# Side-chain substitutions in a minibinder against a ComF family protein

The starting design is a helical minibinder of 82 residues, modelled against a ComF family protein from Marinobacterium. Every structure and every effect on binding described here is a computational prediction, not an experimental measurement.

Target sequence: MLNLEINRWLNFNQSCSLCHTRKEVHQGLCESCRADLPWLIQACPRCALPLQGIATANGCPDCLKLRPVYDRTLAAFRYDFPLSQILPAIKYHRQPQAIGWLGAALADFLPLYYEDQHWPEALVPVPMHLLSESARGFNQAQLLAKVLSTHLQIPLWQELHKHRRTPHQANLDLKQRRQNLHSAFCVKTTPPAHVALVDDVMTTGTTVNTLAGLLKEVGCERVEVWVLARTPEVR

Starting binder sequence: GREELMKRLEEIVDIIGKNYSPQEKELLRKVLRHGVKLLEKDPQKQPELLDMVMKFYEEEKAAGKPVGPIAVNYKVNAFVKQ

Structure prediction before any mutation:
Amino acid sequence: MLNLEINRWLNFNQSCSLCHTRKEVHQGLCESCRADLPWLIQACPRCALPLQGIATANGCPDCLKLRPVYDRTLAAFRYDFPLSQILPAIKYHRQPQAIGWLGAALADFLPLYYEDQHWPEALVPVPMHLLSESARGFNQAQLLAKVLSTHLQIPLWQELHKHRRTPHQANLDLKQRRQNLHSAFCVKTTPPAHVALVDDVMTTGTTVNTLAGLLKEVGCERVEVWVLARTPEVR
Amino acid sequence: GREELMKRLEEIVDIIGKNYSPQEKELLRKVLRHGVKLLEKDPQKQPELLDMVMKFYEEEKAAGKPVGPIAVNYKVNAFVKQ
């Protein structure tokens, strides 16, 4: 009983991760900072490309021409300030704490898109090479998937493995990246029929499209993509 | 009952979302429906949720602050979790 009173008391004393106020903080963010995040409302339903100014109900021109293998992408945010500063800091400055409050924000966002639809049966974090994970001390997609799993009560499926260290992807064109990603992954068991691939940022969608193809080859019927942020068009 | 509750929900969407884009208006509707669904085992709280949303809107409007569907969602989730 004393612990319940102390826990309520401590929750009221949390500070906002962005502005450090102690007023009206819930799950690491105050109300004002949460509202000021770059929420993505107008987006392609297939790839979550931001559709500023002109929206189509059927999707962006690229998805209408070249249908991705994944079935739907849900992104909470545009890749814009402050996400454009926070997400690199997680990765390059080993500051994974923001995954907690960003993941909670995504977990509050996602149910709005599943009111009359089936949830994924499992969450599949986008894998990272073990040496890269050791250098950072974590895999941010795996941490995000764990946060979502806890909040949404959807289990993790972690049988998607990376075989070997991939070349540094900044040195590869798009075609070479796709070939390297395909050969670098294996699946040891049959996935559930409906999964969500989880990652922190989606750029072109090449990685998740390749992984969705692999998952569908081994029996998955529906592959959704959940990310914190989606970049604008790269053309 | 339920019919009256959903009529009230749509009135709130029209009031708060008067100047929203169609996508923002639909998101606000999803927020309110989700909150009502989360309170399905406490049906007496469903009208209280909608009243709280309107009170929040009127307070922010009086303070000159814009109200978006994400801010409403935050308040709905906080109400449900208390």
């Amino acid at each position: 009983m004393l612990n319940l009173e102390i826990n309520r008391w401590l929750n009221f004393n949390q500070s906002c991760s962005l502005c450090h106020t102690r007023k009206e903080v819930h799950q690491g963010l105050c109300e004002s900072c949460r509202a000021d995040l770059p929420w993505l409302i107008q987006a392609c339903p297939r790839c979550a490309l931001p559709l500023q100014g002109i929206a189509t109900a059927n999707g962006c021109p690229d998805c209408l021409k070249l249908r991705p293998v994944y079935d739907r992408t849900l992104a909470a945010f545009r890749y814009d300030f402050p996400l454009s500063q926070i997400l690199p800091a997680i990765k390059y400055h080993r500051q994974p704490q923001a995954i907690g409050w960003l993941g909670a924000a995504l977990a509050d966002f996602l149910p709005l898109y599943y009111e009359d639809q089936h949830w994924p049966e499992a969450l599949v974090p986008v894998p990272m090479h073990l040496l890269s994970e050791s250098a950072r001390g974590f895999n941010q997609a795996q941490l995000l998937a764990k946060v979502l799993s806890t909040h949404l009560q959807i289990p993790l499926w972690q049988e998607l493995h990376k075989h070997r260290r991939t070349p540094h992807q900044a040195n590869l064109d798009l075609k070479q990246r796709r070939q390297n990603l395909h050969s670098a992954f294996c699946v040891k068991t049959t996935p559930p029929a409906h999964v969500a691939l989880v990652d922190d940022v989606m750029t072109t969608g090449t990685t998740v499209n390749t992984l969705a193809g692999l998952l569908k080859e081994v029996g998955c019927e529906r592959v959704e993509v959940w990310v914190l942020a989606r970049t604008p068009e790269v053309r | 009952g339920r019919e009256e509750l959903m009529k009230r929900l749509e009135e709130i969407v029209d009031i708060i979302g008067k100047n929203y884009s169609p996508q923002e208006k639909e998101l606000l509707r999803k927020v309110l429906r989700h909150g009502v669904k989360l309170l399905e085992k406490d049906p007496q709280k469903q009208p209280e949720l909608l009243d709280m949303v309107m009170k929040f809107y009127e307070e922010e409007k009086a303070a000159g602050k814009p109200v978006g569907p994400i801010a409403v969602n935050y308040k709905v989730n906080a109400f449900v979790k208390q």

The binder presents two helices to the target. On helix 2, L27, K30, V31 and H34 gather around target L112, while E24 and L27 meet target I41. At one end of this helix, binder S21 and Q23 reach target Q42; toward the other, R33 and K37 reach target E115.

On helix 4, I70 rests on target W39 and K75 forms a salt bridge with target E31. Binder Y74 lies against target H26, E31 and R34 and hydrogen-bonds to the backbone of target E24. Both chains have a glutamate at position 24.

## 1. H34F, I70V and Y74W

This variant substitutes H to F at position 34, I to V at 70 and Y to W at 74, and it ranks worse than the start. In the starting design, H34 covers target P111 and L112, I70 touches target W39, and Y74 makes its backbone hydrogen bond. The variant cannot be placed reliably, so its contacts are unknown and no single substitution can be blamed. The start remains the incumbent.

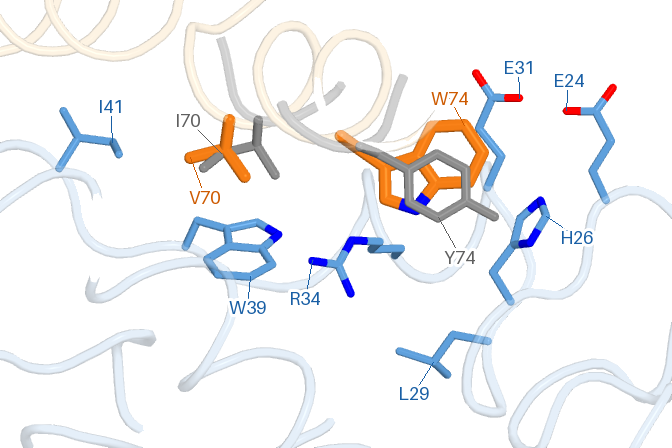
Y74W and I70V near target E24, H26, E31, R34 and W39, with old side chains gray, new ones orange and target residues blue. In every panel, a dashed line is a polar contact in that particular model; only those that persist from model to model count as bonds in the text.

## 2. R33K

Substituting R to K at position 33 is disfavored by the calculation. The arginine lies against target E115, and the lysine variant has no dependable pose. Since both residues are positive, the loss may reflect arginine's longer reach or its broad guanidinium group.

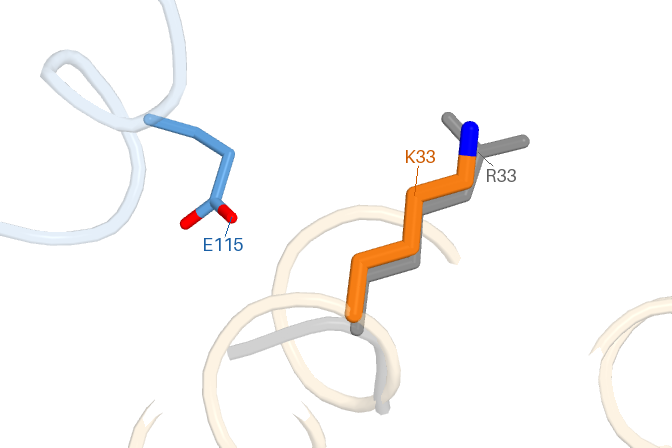
R33K beside target E115.

## 3. Y74V

With Y to V at position 74, the design ranks far better. Valine gives up the hydrogen bond to target E24 and the contact with H26, keeps E31 and R34, and adds A35. Elsewhere, binder K81 gains a salt bridge with target D108, while K37 loses its hydrogen bond to the backbone of target E115.

A compact side chain plausibly lets helix 4 settle against the target helix in a way the ring hinders. This variant becomes the incumbent.

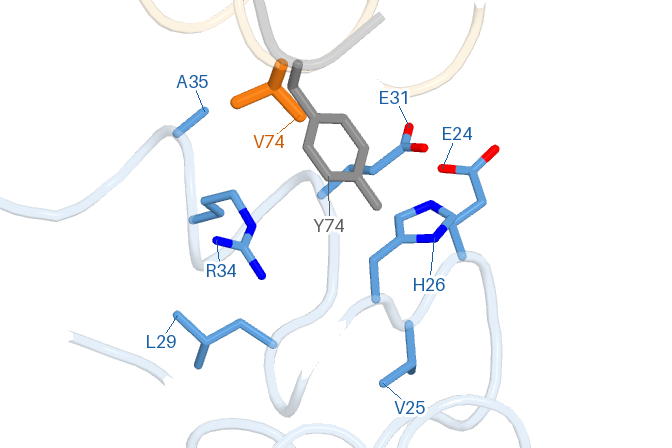
Y74V among target E24, H26, E31, R34 and A35.

## 4. E24K, V31A and R33K

Combining E to K at position 24, V to A at 31 and R to K at 33 is predicted to destabilize the complex greatly. The original residues touch target I41, L112 and E115, respectively, and no trustworthy arrangement emerges for their replacements. The charge reversal, the thinner cover over target L112 and the loss of arginine could each contribute.

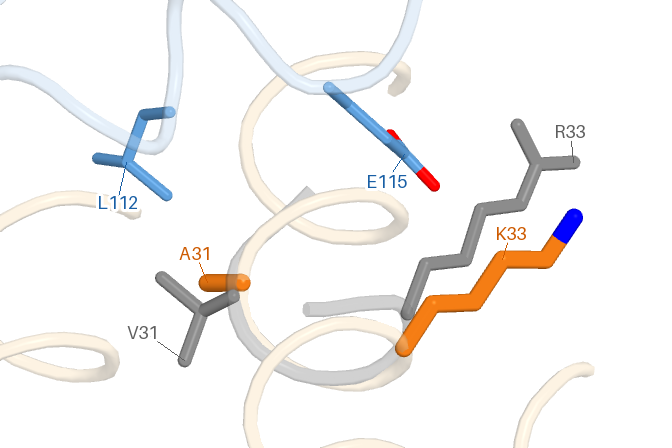
R33K and V31A with target L112 and E115.

## 5. E24F

On its own, E to F at position 24 ranks far worse than the incumbent. Binder E24 sits against target I41, so a hydrophobic replacement might seem suitable, yet the binding mode becomes uncertain. The ring may be too bulky, or the charge may matter in a way this contact does not reveal.

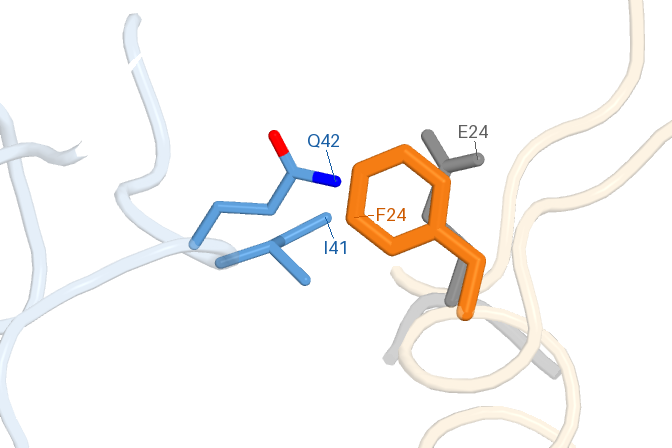
E24F laid onto the incumbent's pose, near target I41 and Q42.

## 6. R33K

The substitution R to K at position 33, now alongside V74, is expected to reduce affinity. Here the lysine can be placed, and it lies against target E115 just as arginine does. The contacts therefore do not explain the difference, although arginine is preferred in both backgrounds.

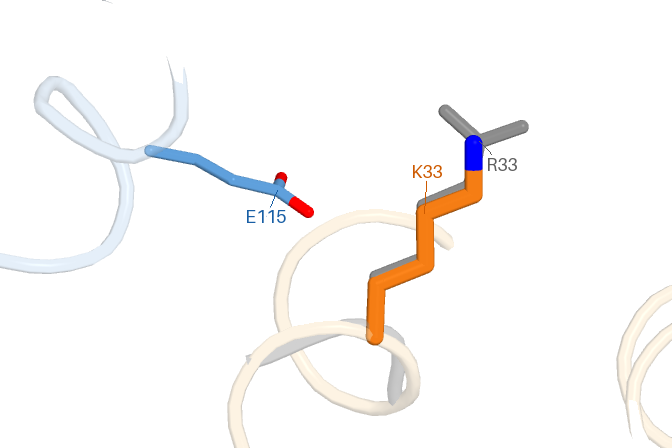
R33K in the V74 background, next to target E115.

## 7. E24R, R33W and A71G

The combination of E to R at position 24, R to W at 33 and A to G at 71 is strongly disfavored by the calculation. In the incumbent, E24 meets target I41, R33 meets target E115, and A71 only grazes target A35. The variant's geometry is unresolved. It reverses one charge, removes another and puts a flexible glycine into helix 4, and these possible costs cannot be separated.

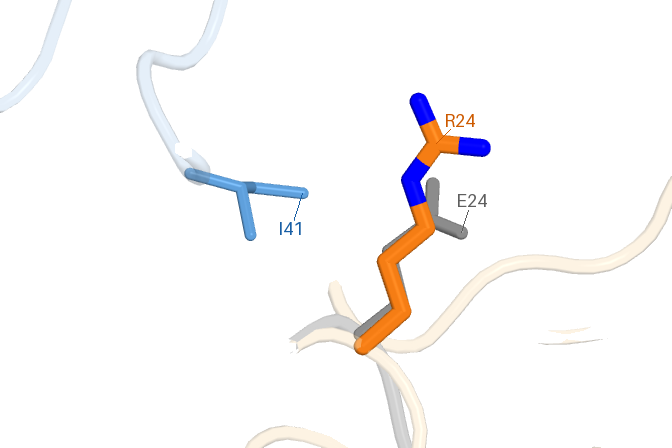
E24R superimposed on the incumbent's pose beside target I41.

## 8. L27R

Changing L to R at position 27 is expected to reduce affinity sharply. Leucine spans target I41, L112 and Y113, a largely nonpolar patch. The arginine variant yields no reliable pose, probably because a charged group is costly to bury among those side chains.

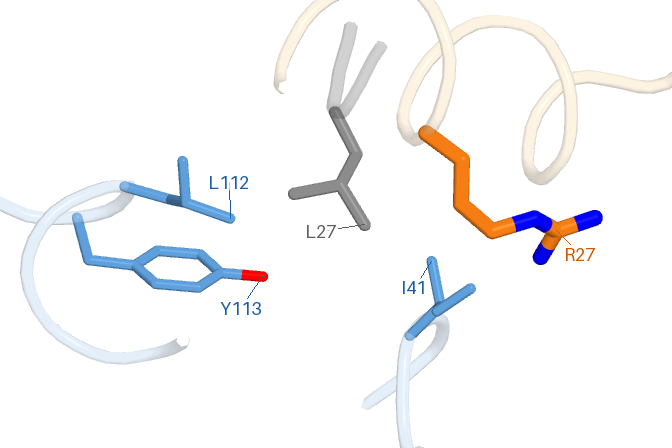
L27R laid onto the incumbent's pose among target I41, L112 and Y113.

## 9. Q23E, L27Q and K81Y

This variant carries Q to E at position 23, L to Q at 27 and K to Y at 81, and it ranks far worse. Binder Q23 only brushes the target in the incumbent, whereas L27 occupies the nonpolar patch and K81 pairs with target D108. The new contacts cannot be assigned. A polar residue at 27 and the missing charge at 81 are the likelier causes, though neither is isolated.

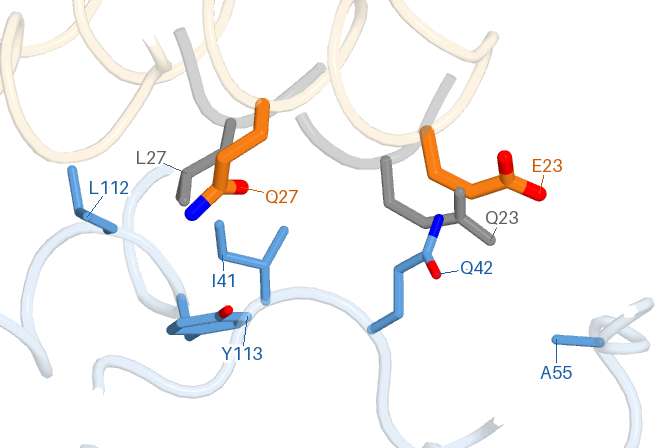
L27Q and Q23E with target I41, Q42, A55, L112 and Y113.

## 10. K75T

The substitution K to T at position 75 is predicted to destabilize the complex by a wide margin. In the incumbent, this lysine forms salt bridges with both target E24 and E31. The variant has no well-defined placement, but a short, neutral threonine cannot make either bridge, which probably accounts for the loss.

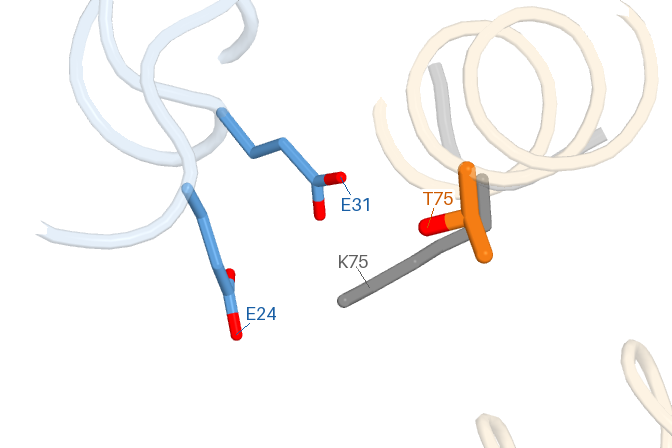
K75T facing target E24 and E31.

## 11. Q23M, L27Y and K30E

Together, Q to M at position 23, L to Y at 27 and K to E at 30 are heavily disfavored by the calculation. Of the three original residues, only L27 is firmly engaged in the incumbent; K30 skims target L112, Y113 and E115. Without a credible pose, one can only suggest that tyrosine crowds the leucine's site or that the new glutamate repels target E115.

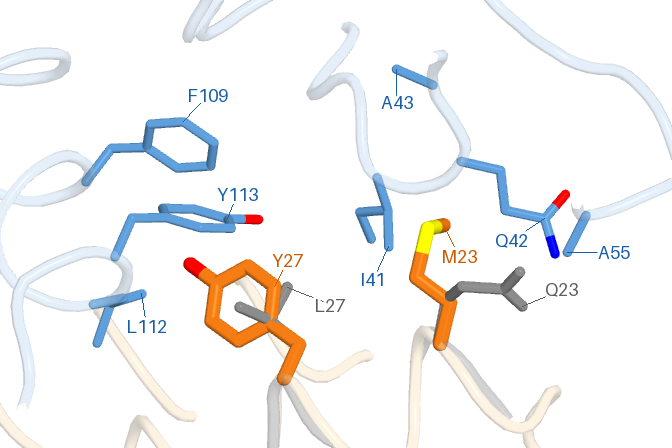
L27Y and Q23M overlaid on the incumbent's pose, near target I41, Q42, F109, L112 and Y113.

## 12. V74Y, N77R and A78H

Substituting V to Y at position 74, N to R at 77 and A to H at 78 gives a design that ranks far worse. Tyrosine regains target H26 and loses A35, R77 forms a salt bridge with target D108, and H78 finds no consistent partner. Meanwhile, binder K81 loses its own bridge to D108, and H34 comes away from target L112.

The new salt bridge thus only replaces an existing one. The result agrees with the earlier preference for valine at 74, although the other two substitutions may share the cost.

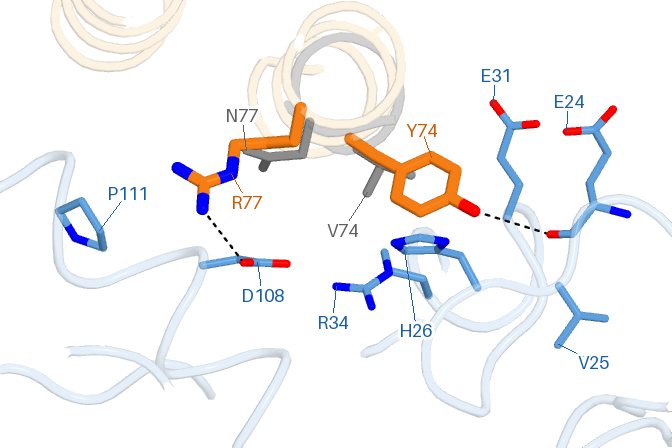
V74Y and N77R with target H26, E31, R34, D108 and P111.

## 13. V31D

The substitution V to D at position 31 is predicted to destabilize the complex severely. Valine is part of the cluster around target L112, and with aspartate the binder cannot be positioned with confidence. A carboxylate pressed against leucine would shed water without gaining a polar partner, a likely reason for the penalty.

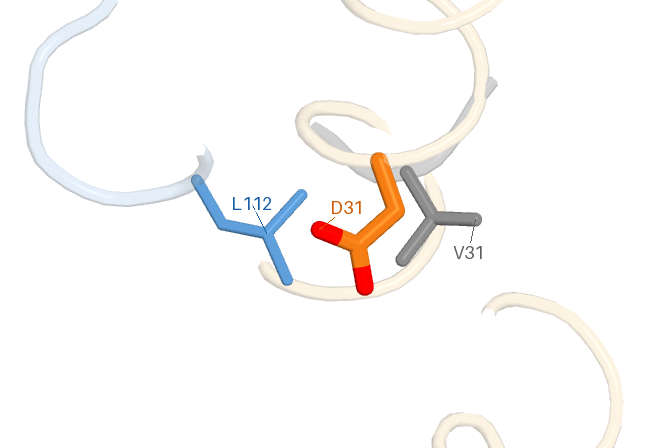
V31D placed on the incumbent's pose beside target L112.

## 14. K30R

Changing K to R at position 30 is expected to enhance affinity. Lysine makes only glancing contact with target L112, Y113 and E115, whereas arginine donates a hydrogen bond to the L112 backbone. Its longer side chain appears to turn a loose approach into a defined interaction while keeping the charge. R30 joins V74 in the incumbent.

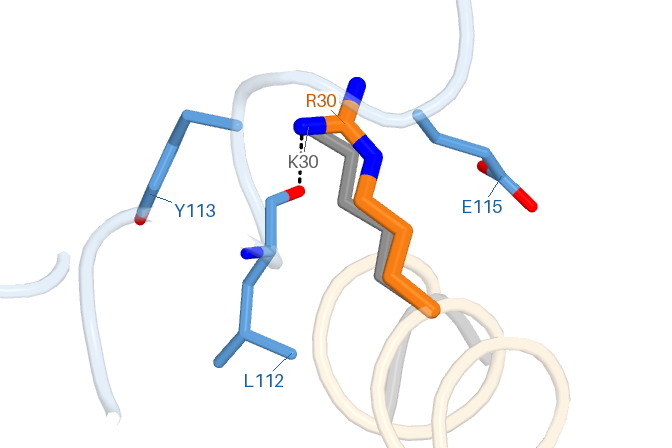
K30R near target L112, Y113 and E115.

## 15. S21Q, N77L and K81R

S to Q at position 21, combined with N to L at 77 and K to R at 81, is favored by the calculation. Glutamine rests against target Q42, which serine scarcely reaches in the incumbent. L77 keeps the asparagine's contact with target D108, and R81 preserves the salt bridge to it. Binder N73 loses a hydrogen bond to the D108 backbone, and A78 loses contact with target H26.

Closer packing at 21, leucine's helix propensity or arginine's pairing geometry could each help, but the gain belongs to the set. All three are carried forward.

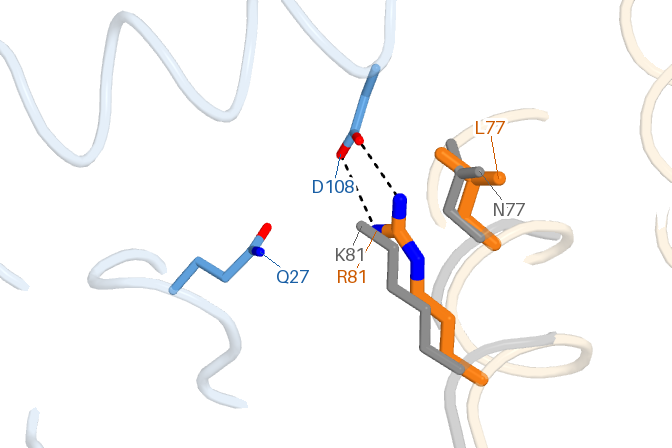
K81R and N77L with target Q27 and D108.

## The final design and what the target wants

The best design is variant 15, which carries S21Q, K30R, Y74V, N77L and K81R. It ranks far better than the start, and its interface is predicted with confidence.

Final binder sequence: GREELMKRLEEIVDIIGKNYQPQEKELLRRVLRHGVKLLEKDPQKQPELLDMVMKFYEEEKAAGKPVGPIAVNVKVLAFVRQ

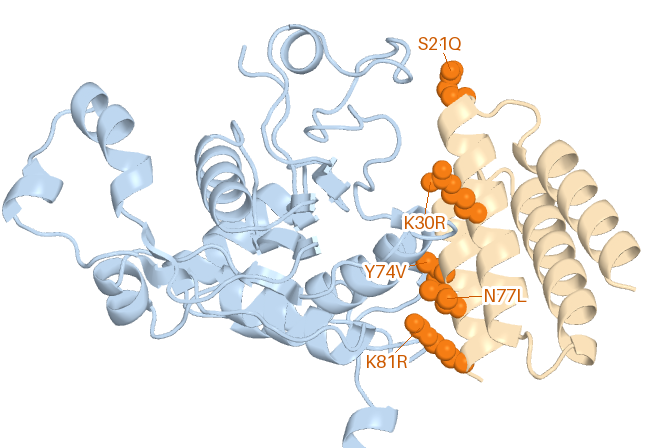
The final complex, with the target pale blue, the binder pale orange and side chains that differ from the start as orange spheres.

The predictions favor a nonpolar center built from modestly sized side chains. Binder L27 covers target I41, L112 and Y113, V31 adds to the cover over L112, and a compact valine at 74 suits the target helix at E31 and R34. Binder H34 on target P111 and L112, and I70 on target W39 and F109, extend this surface, though neither is varied alone.

Around that center, the predictions favor long, positive side chains: K75 for target E24 and E31, R33 for E115, R30 for the L112 backbone, and arginine or lysine at 81 for D108. Binder E24 is best retained beside target I41, while Q21 and L77 are supported only in combination with R81.

The calculation argues against charge at 27 or 31, tyrosine at 74, phenylalanine at 24, a short neutral residue at 75, and even the conservative change to lysine at 33.